The target is ferrous iron transport protein A from Alphaproteobacteria.

Target sequence: MTMDVSLQDMKPGDSARVVGFAKGERDYRQRLLAMGLTPGAEFSVTRVAPMGDPVEITVRNFTLTLRKAEAAILRAKRT

Starting nanobody, numbered sequentially along the chain: EVQLQASGGGLVQAGGSLRLSCAASGSFFSIITMAWYRQSPGKERELVAKSYDGSTDYADSVKGRFTISNDAAKNTVDLQMNSLKPEDTAVYYCNALVILQRGRHRSLDDVWGQGTQVTVSS

All structures and binding effects described here are computed predictions, not laboratory measurements.

## Variant 1: position 97

What does L to F at position 97, in the binder's CDR3, do to a starting design that the model cannot place reliably on the target?

The variant ranks better and becomes the baseline. The binder now has a defined placement, with F97 against R31 on a target helix. The ring may offer a useful surface to the arginine's long side chain, though the uncertain starting structure prevents a direct comparison.

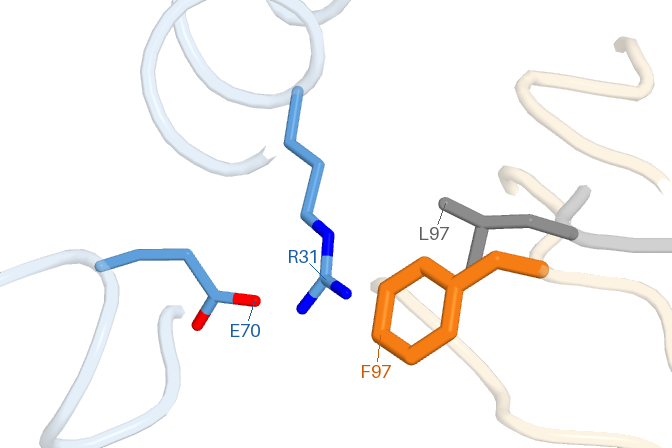
L to F at binder position 97 with target R31 and E70, showing the old side chain in gray, the new one in orange and target residues in blue. Throughout, dashed lines are the polar contacts of just the one model drawn; a bond that most other predictions lack is treated as absent in the text.

## Variant 2: position 32

In CDR1, I32 rests against the target's helical residues Q30, R31 and A34. How does I to V at position 32 fare?

Computed binding is about level, so the baseline keeps I32. Valine, one carbon smaller, still reaches Q30 and R31 but not A34, and binder D57 loses its salt bridge to target R26. Neither loss registers clearly in the ranking.

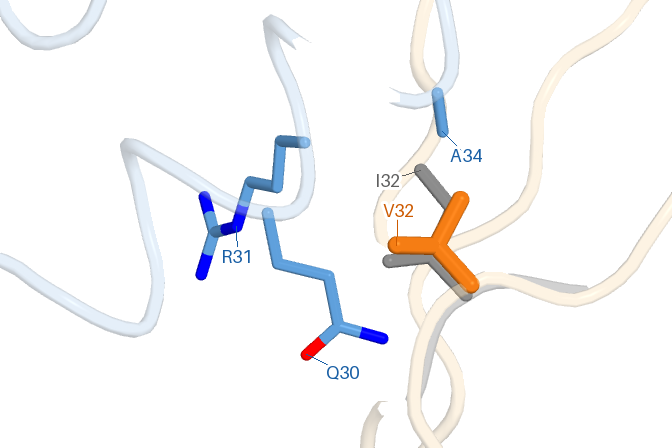
I to V at binder position 32, with target Q30, R31 and A34.

## Variant 3: position 105

H105 in CDR3 hydrogen-bonds to T65 on a target strand. What follows from H to K at position 105?

The variant is far inferior by the score and is dropped. The model can no longer settle on a placement. Lysine can donate hydrogen bonds, but its long, flexible, charged side chain is probably a poor stand-in for a compact ring beside this strand.

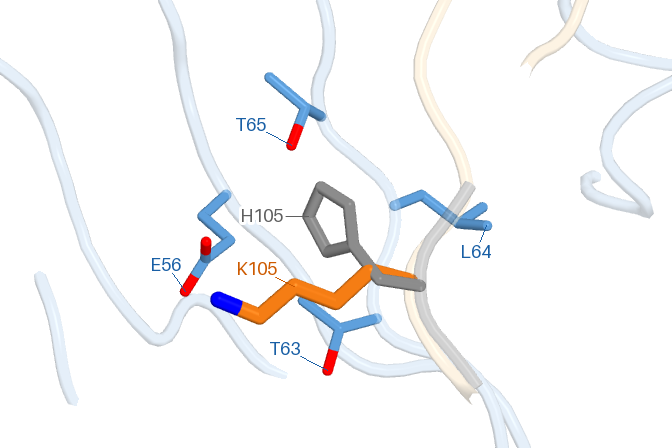
H to K at binder position 105, with target E56, T63, L64 and T65.

## Variant 4: position 53

The binder's D53, in CDR2, lies against target Q30. What is the effect of D to G at position 53?

Computed binding goes down, and D53 stays. The predicted arrangement of the complex becomes uncertain. Glycine removes the side chain and frees the backbone, so either lost contact or a looser loop could be responsible.

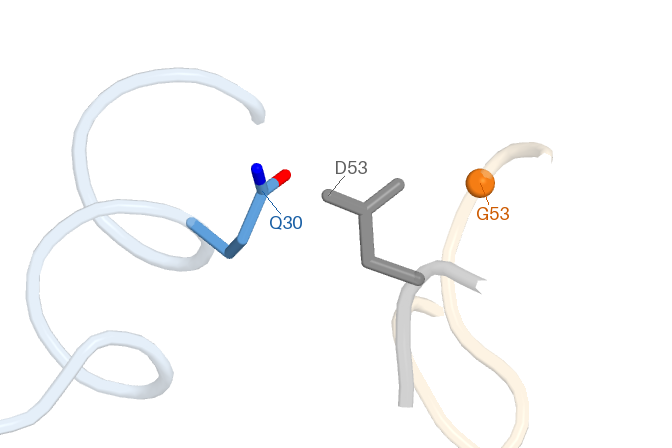
D to G at binder position 53, with target Q30.

## Variant 5: position 50

K50, in the binder's CDR2, forms a salt bridge with D27 on the target helix. How does K to R at position 50 compare?

It ranks far worse and is set aside. No dependable binding geometry emerges, even though the positive charge is preserved. Arginine's longer reach and broad, flat tip may not fit where lysine's small amino group meets D27.

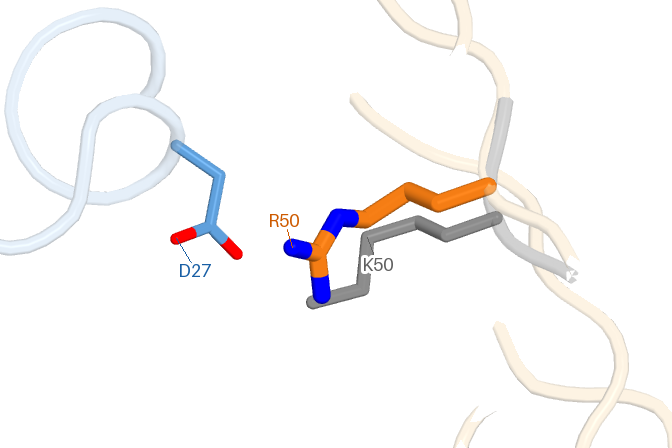
K to R at binder position 50, with target D27.

## Variant 6: position 106

R106 in CDR3 lies against target M35, F62 and L64, while its backbone hydrogen-bonds to the backbone of target T63 and T65. What happens with R to Q at position 106?

The substitution is predicted to diminish binding sharply, so R106 remains. The binder's placement becomes unreliable. Glutamine could make the same backbone bonds, which suggests that the side chain matters: arginine's length may be needed to cover the hydrophobic patch and steady the strand pairing.

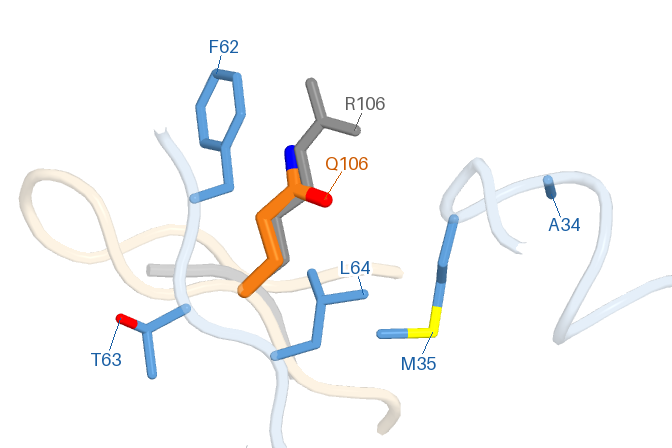
R to Q at binder position 106, with target A34, M35, F62, T63 and L64.

## Variant 7: position 33

T33 in CDR1 only grazes target Q30. What does T to Y at position 33 bring?

This variant outperforms the baseline in silico and replaces it. Y33 leans on target D27 and hydrogen-bonds to target R31. A long aromatic side chain with a polar tip seems to bridge a gap that threonine leaves open, engaging neighboring turns of the helix.

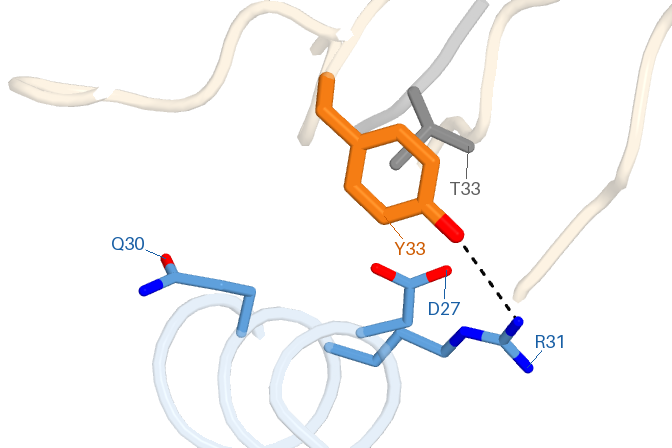
T to Y at binder position 33, with target D27, Q30 and R31.

## Variant 8: position 108

L108 in CDR3 sits among the target's helical residues R31, M35 and E70. Where does L to Y at position 108 lead?

Computed binding falls steeply, and the substitution is discarded. The model finds no convincing way to seat the binder. A rigid ring with a hydroxyl may be too bulky and too polar for the space leucine occupies beside M35.

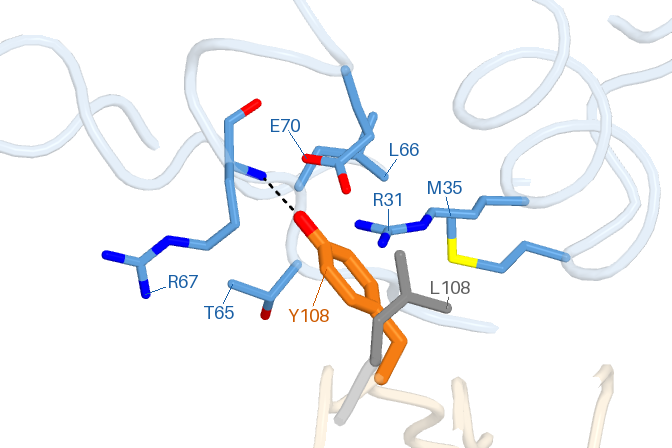
L to Y at binder position 108, with target R31, M35, T65, L66, R67 and E70.

## Variant 9: position 108

With L108 still against target R31, M35 and E70, what about L to R at position 108?

The variant ranks far worse, leaving leucine in place. R108 touches M35 and forms a salt bridge with E70, but also presses near the target's positively charged R67. Elsewhere, binder Q101 meets target F62 and binder D110 pairs with target R31, while binder I32, Y33 and I99 lose contact with R31, D27 and A34, respectively. Charge repulsion and a loosened hold on the helix probably outweigh the new salt bridges.

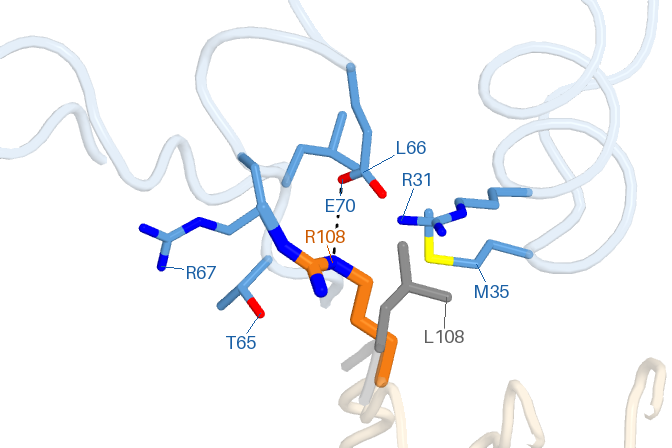
L to R at binder position 108, with target R31, M35, T65, L66, R67 and E70.

## Variant 10: position 97

The baseline's F97 lies against target R31. How does F to V at position 97 turn out?

The substitution is predicted to boost binding and is carried forward. V97 keeps the R31 contact, and binder D110 gains a salt bridge to that arginine. Valine's compact, branched shape may leave room for the pairing. Size alone cannot explain this position, since phenylalanine earlier ranked above the smaller leucine.

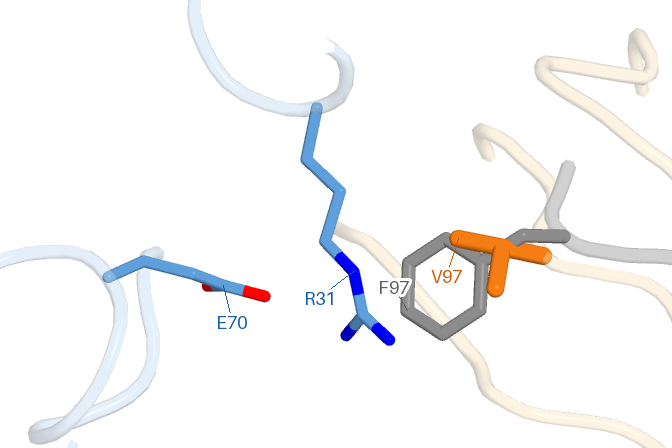
F to V at binder position 97, with target R31 and E70.

## Variant 11: position 110

D110 in CDR3 now forms a salt bridge with target R31. What comes of D to F at position 110?

It underperforms badly in silico, so D110 is retained. The binder moves on the target, and F110 ends up against target A49. Binder I32, Y33 and Y52 part from target A34, D27 and Q30, respectively. Replacing R31's negative partner with a bulky neutral ring likely removes an anchor that helps orient the whole binder.

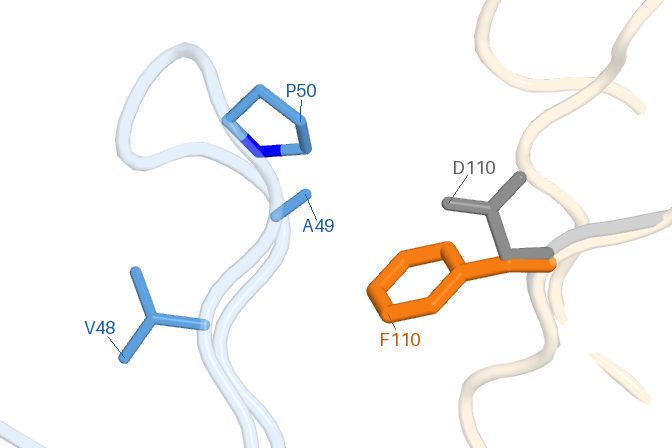
D to F at binder position 110, with the old binder laid onto the new pose and target V48, A49 and P50 drawn.

## Variant 12: position 104

R104 in CDR3 touches target F62 and shares a backbone hydrogen bond with target T63. What does R to N at position 104 do?

The ranking is essentially unchanged, and the baseline stands. N104 preserves both interactions and adds a hydrogen bond to the backbone of N61, in a target loop. This position appears to contribute mainly through its backbone, with little need for arginine's charge or length.

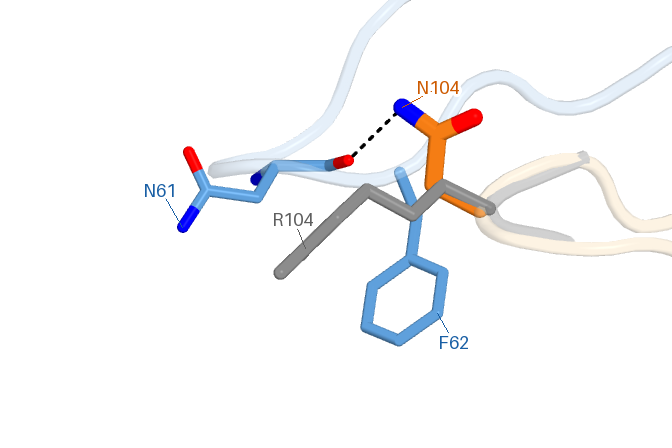
R to N at binder position 104, with target N61 and F62.

## Variant 13: position 52

Y52 in CDR2 rests on target R26 and Q30 and hydrogen-bonds to target D27. What results from Y to F at position 52?

Computed binding holds roughly steady, and tyrosine is kept. F52 touches only Q30, and binder Y33 loses its contact with D27. The hydroxyl's bond seems to add little, perhaps because water can satisfy these polar groups equally well.

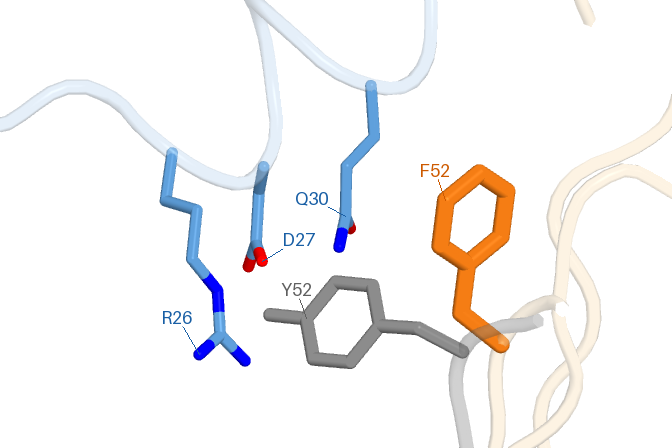
Y to F at binder position 52, with target R26, D27 and Q30.

## Variant 14: position 33

Binder Y33 contacts target D27 and hydrogen-bonds to target R31. How does Y to V at position 33 perform?

The variant is inferior by the score and is not adopted. V33 just brushes D27 and has no bond to R31. Binder Y52 gains a hydrogen bond to target R26, and binder D53 meets target Q30, but these evidently do not compensate. Like the similarly shaped threonine, valine is probably too short here.

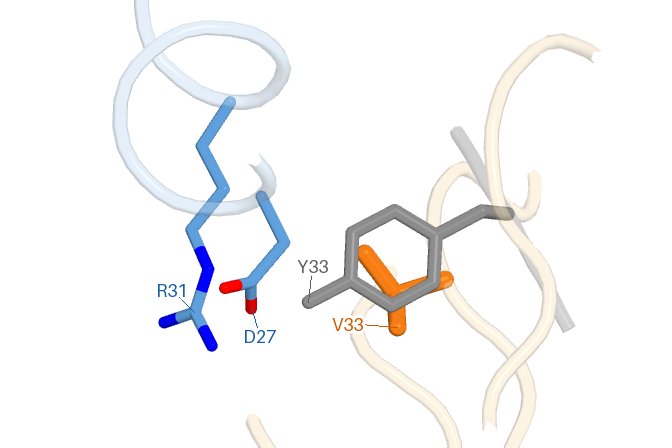
Y to V at binder position 33, with target D27 and R31.

## Variant 15: position 52

The baseline's Y52 still touches target R26 and Q30 and bonds to D27. What is the outcome of Y to S at position 52?

The two designs rank about equally, so the baseline is unchanged. S52 hydrogen-bonds to Q30, as binder K50 now does too. These bonds may offset the missing ring. Together with the phenylalanine result, this suggests that neither the ring nor the bond to D27 is essential.

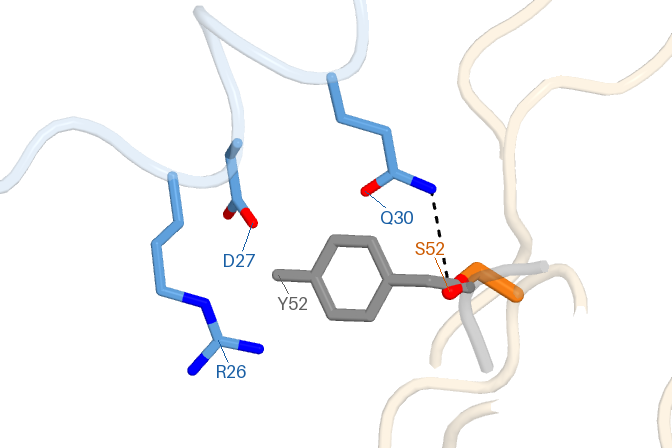
Y to S at binder position 52, with target R26, D27 and Q30.

## Variant 16: position 108

Binder L108 remains next to target R31, M35 and E70. What does L to F at position 108 yield?

Computed binding declines, and leucine stays. F108 keeps those neighbors and also reaches target L32 and L66, so the contacts alone do not explain the drop. All the replacements tried here are larger than leucine, hinting at crowding. Phenylalanine may cost less than tyrosine or arginine because it is wholly nonpolar.

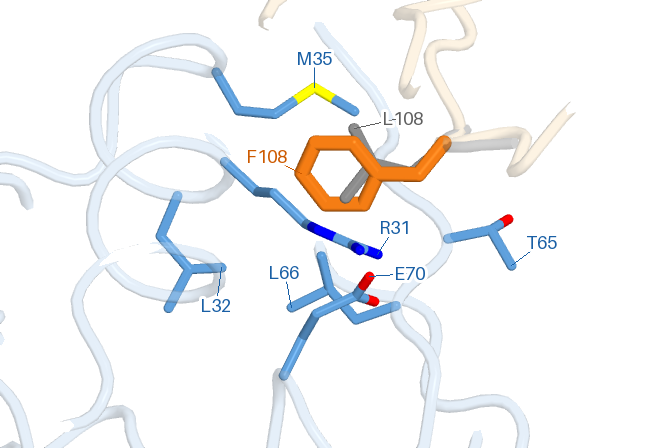
L to F at binder position 108, with target R31, L32, M35, T65, L66 and E70.

## Variant 17: position 105

Binder H105 lies against target T63 and hydrogen-bonds to target T65. How does H to Y at position 105 rank?

It ranks worse, and histidine is retained. Y105 still touches T63 but loses the bond to T65. Neither tyrosine nor lysine places a polar atom where histidine's ring nitrogens sit, which plausibly accounts for both results.

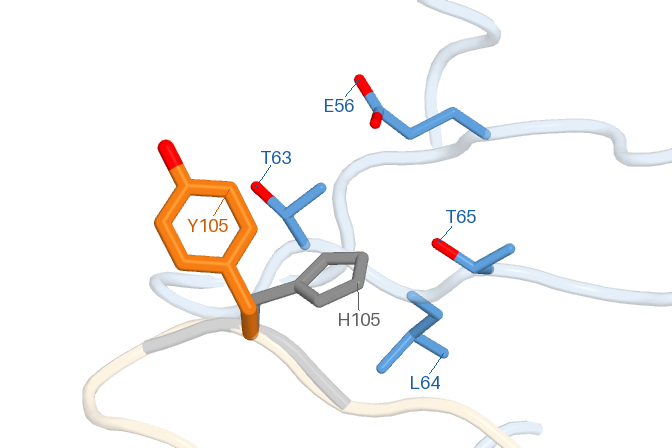
H to Y at binder position 105, with target E56, T63, L64 and T65.

## Variant 18: position 32

In the present baseline, which carries Y33 and V97, I32 touches target R31 and A34. What does I to V at position 32 do in this setting?

The variant is superior by the score and becomes the baseline. V32 contacts target Q30 and A34, leaving R31. The smaller side chain may fit better now that binder Y33 and D110 engage R31, though the contacts do not establish this. The same substitution was neutral earlier, so its predicted value depends on its surroundings.

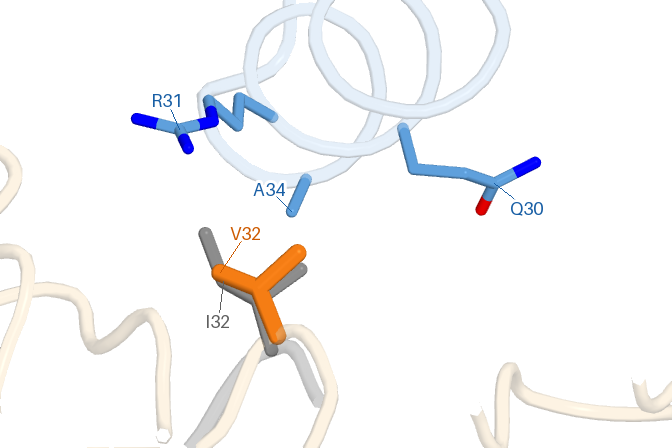
I to V at binder position 32, with target Q30, R31 and A34.

## What the predictions favor

The best design overall carries V32, Y33 and V97. It ranks far better than the start, and its predicted interface is moderately confident.

Final sequence: EVQLQASGGGLVQAGGSLRLSCAASGSFFSIVYMAWYRQSPGKERELVAKSYDGSTDYADSVKGRFTISNDAAKNTVDLQMNSLKPEDTAVYYCNAVVILQRGRHRSLDDVWGQGTQVTVSS

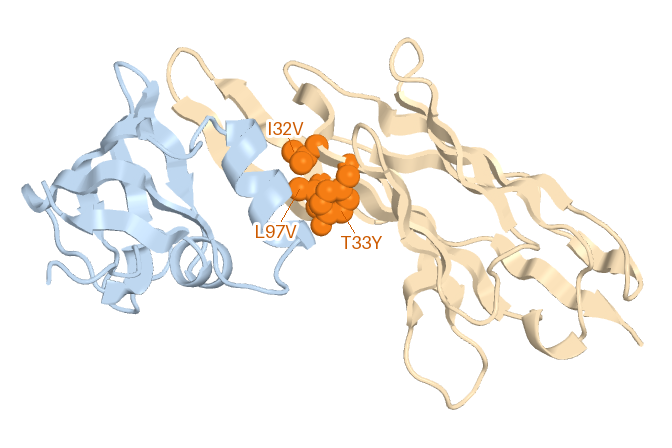
The whole final complex, with the target in pale blue, the binder in pale orange and side chains that differ from the start as orange spheres.

The predictions favor a binder that holds both a target helix and the nearby strand. On the helix, target R31 is central: it takes a salt bridge from binder D110, a hydrogen bond from the far-reaching Y33, and nonpolar contact from V97 and L108. Target D27 pairs with lysine at binder position 50, and a compact valine at position 32 suits target Q30 and A34. Binder S55 and D57 meet target R26, and binder I99 covers A34 and M35, but these positions are untested.

Along the strand, the binder's backbone at positions 104 and 106 pairs with target T63 and T65. The model prefers histidine at 105 for its bond to T65, and a long arginine at 106 across target M35, F62 and L64. Binder positions 52 and 104 tolerate the alternatives tried.

The predictions argue against side chains larger than leucine at 108, especially polar or positive ones, as well as short residues at 33, glycine at 53 and a hydrophobic ring in place of D110. Even keeping a charge or hydrogen-bonding ability is not enough at 50, 105 and 106, where side-chain shape appears to matter too.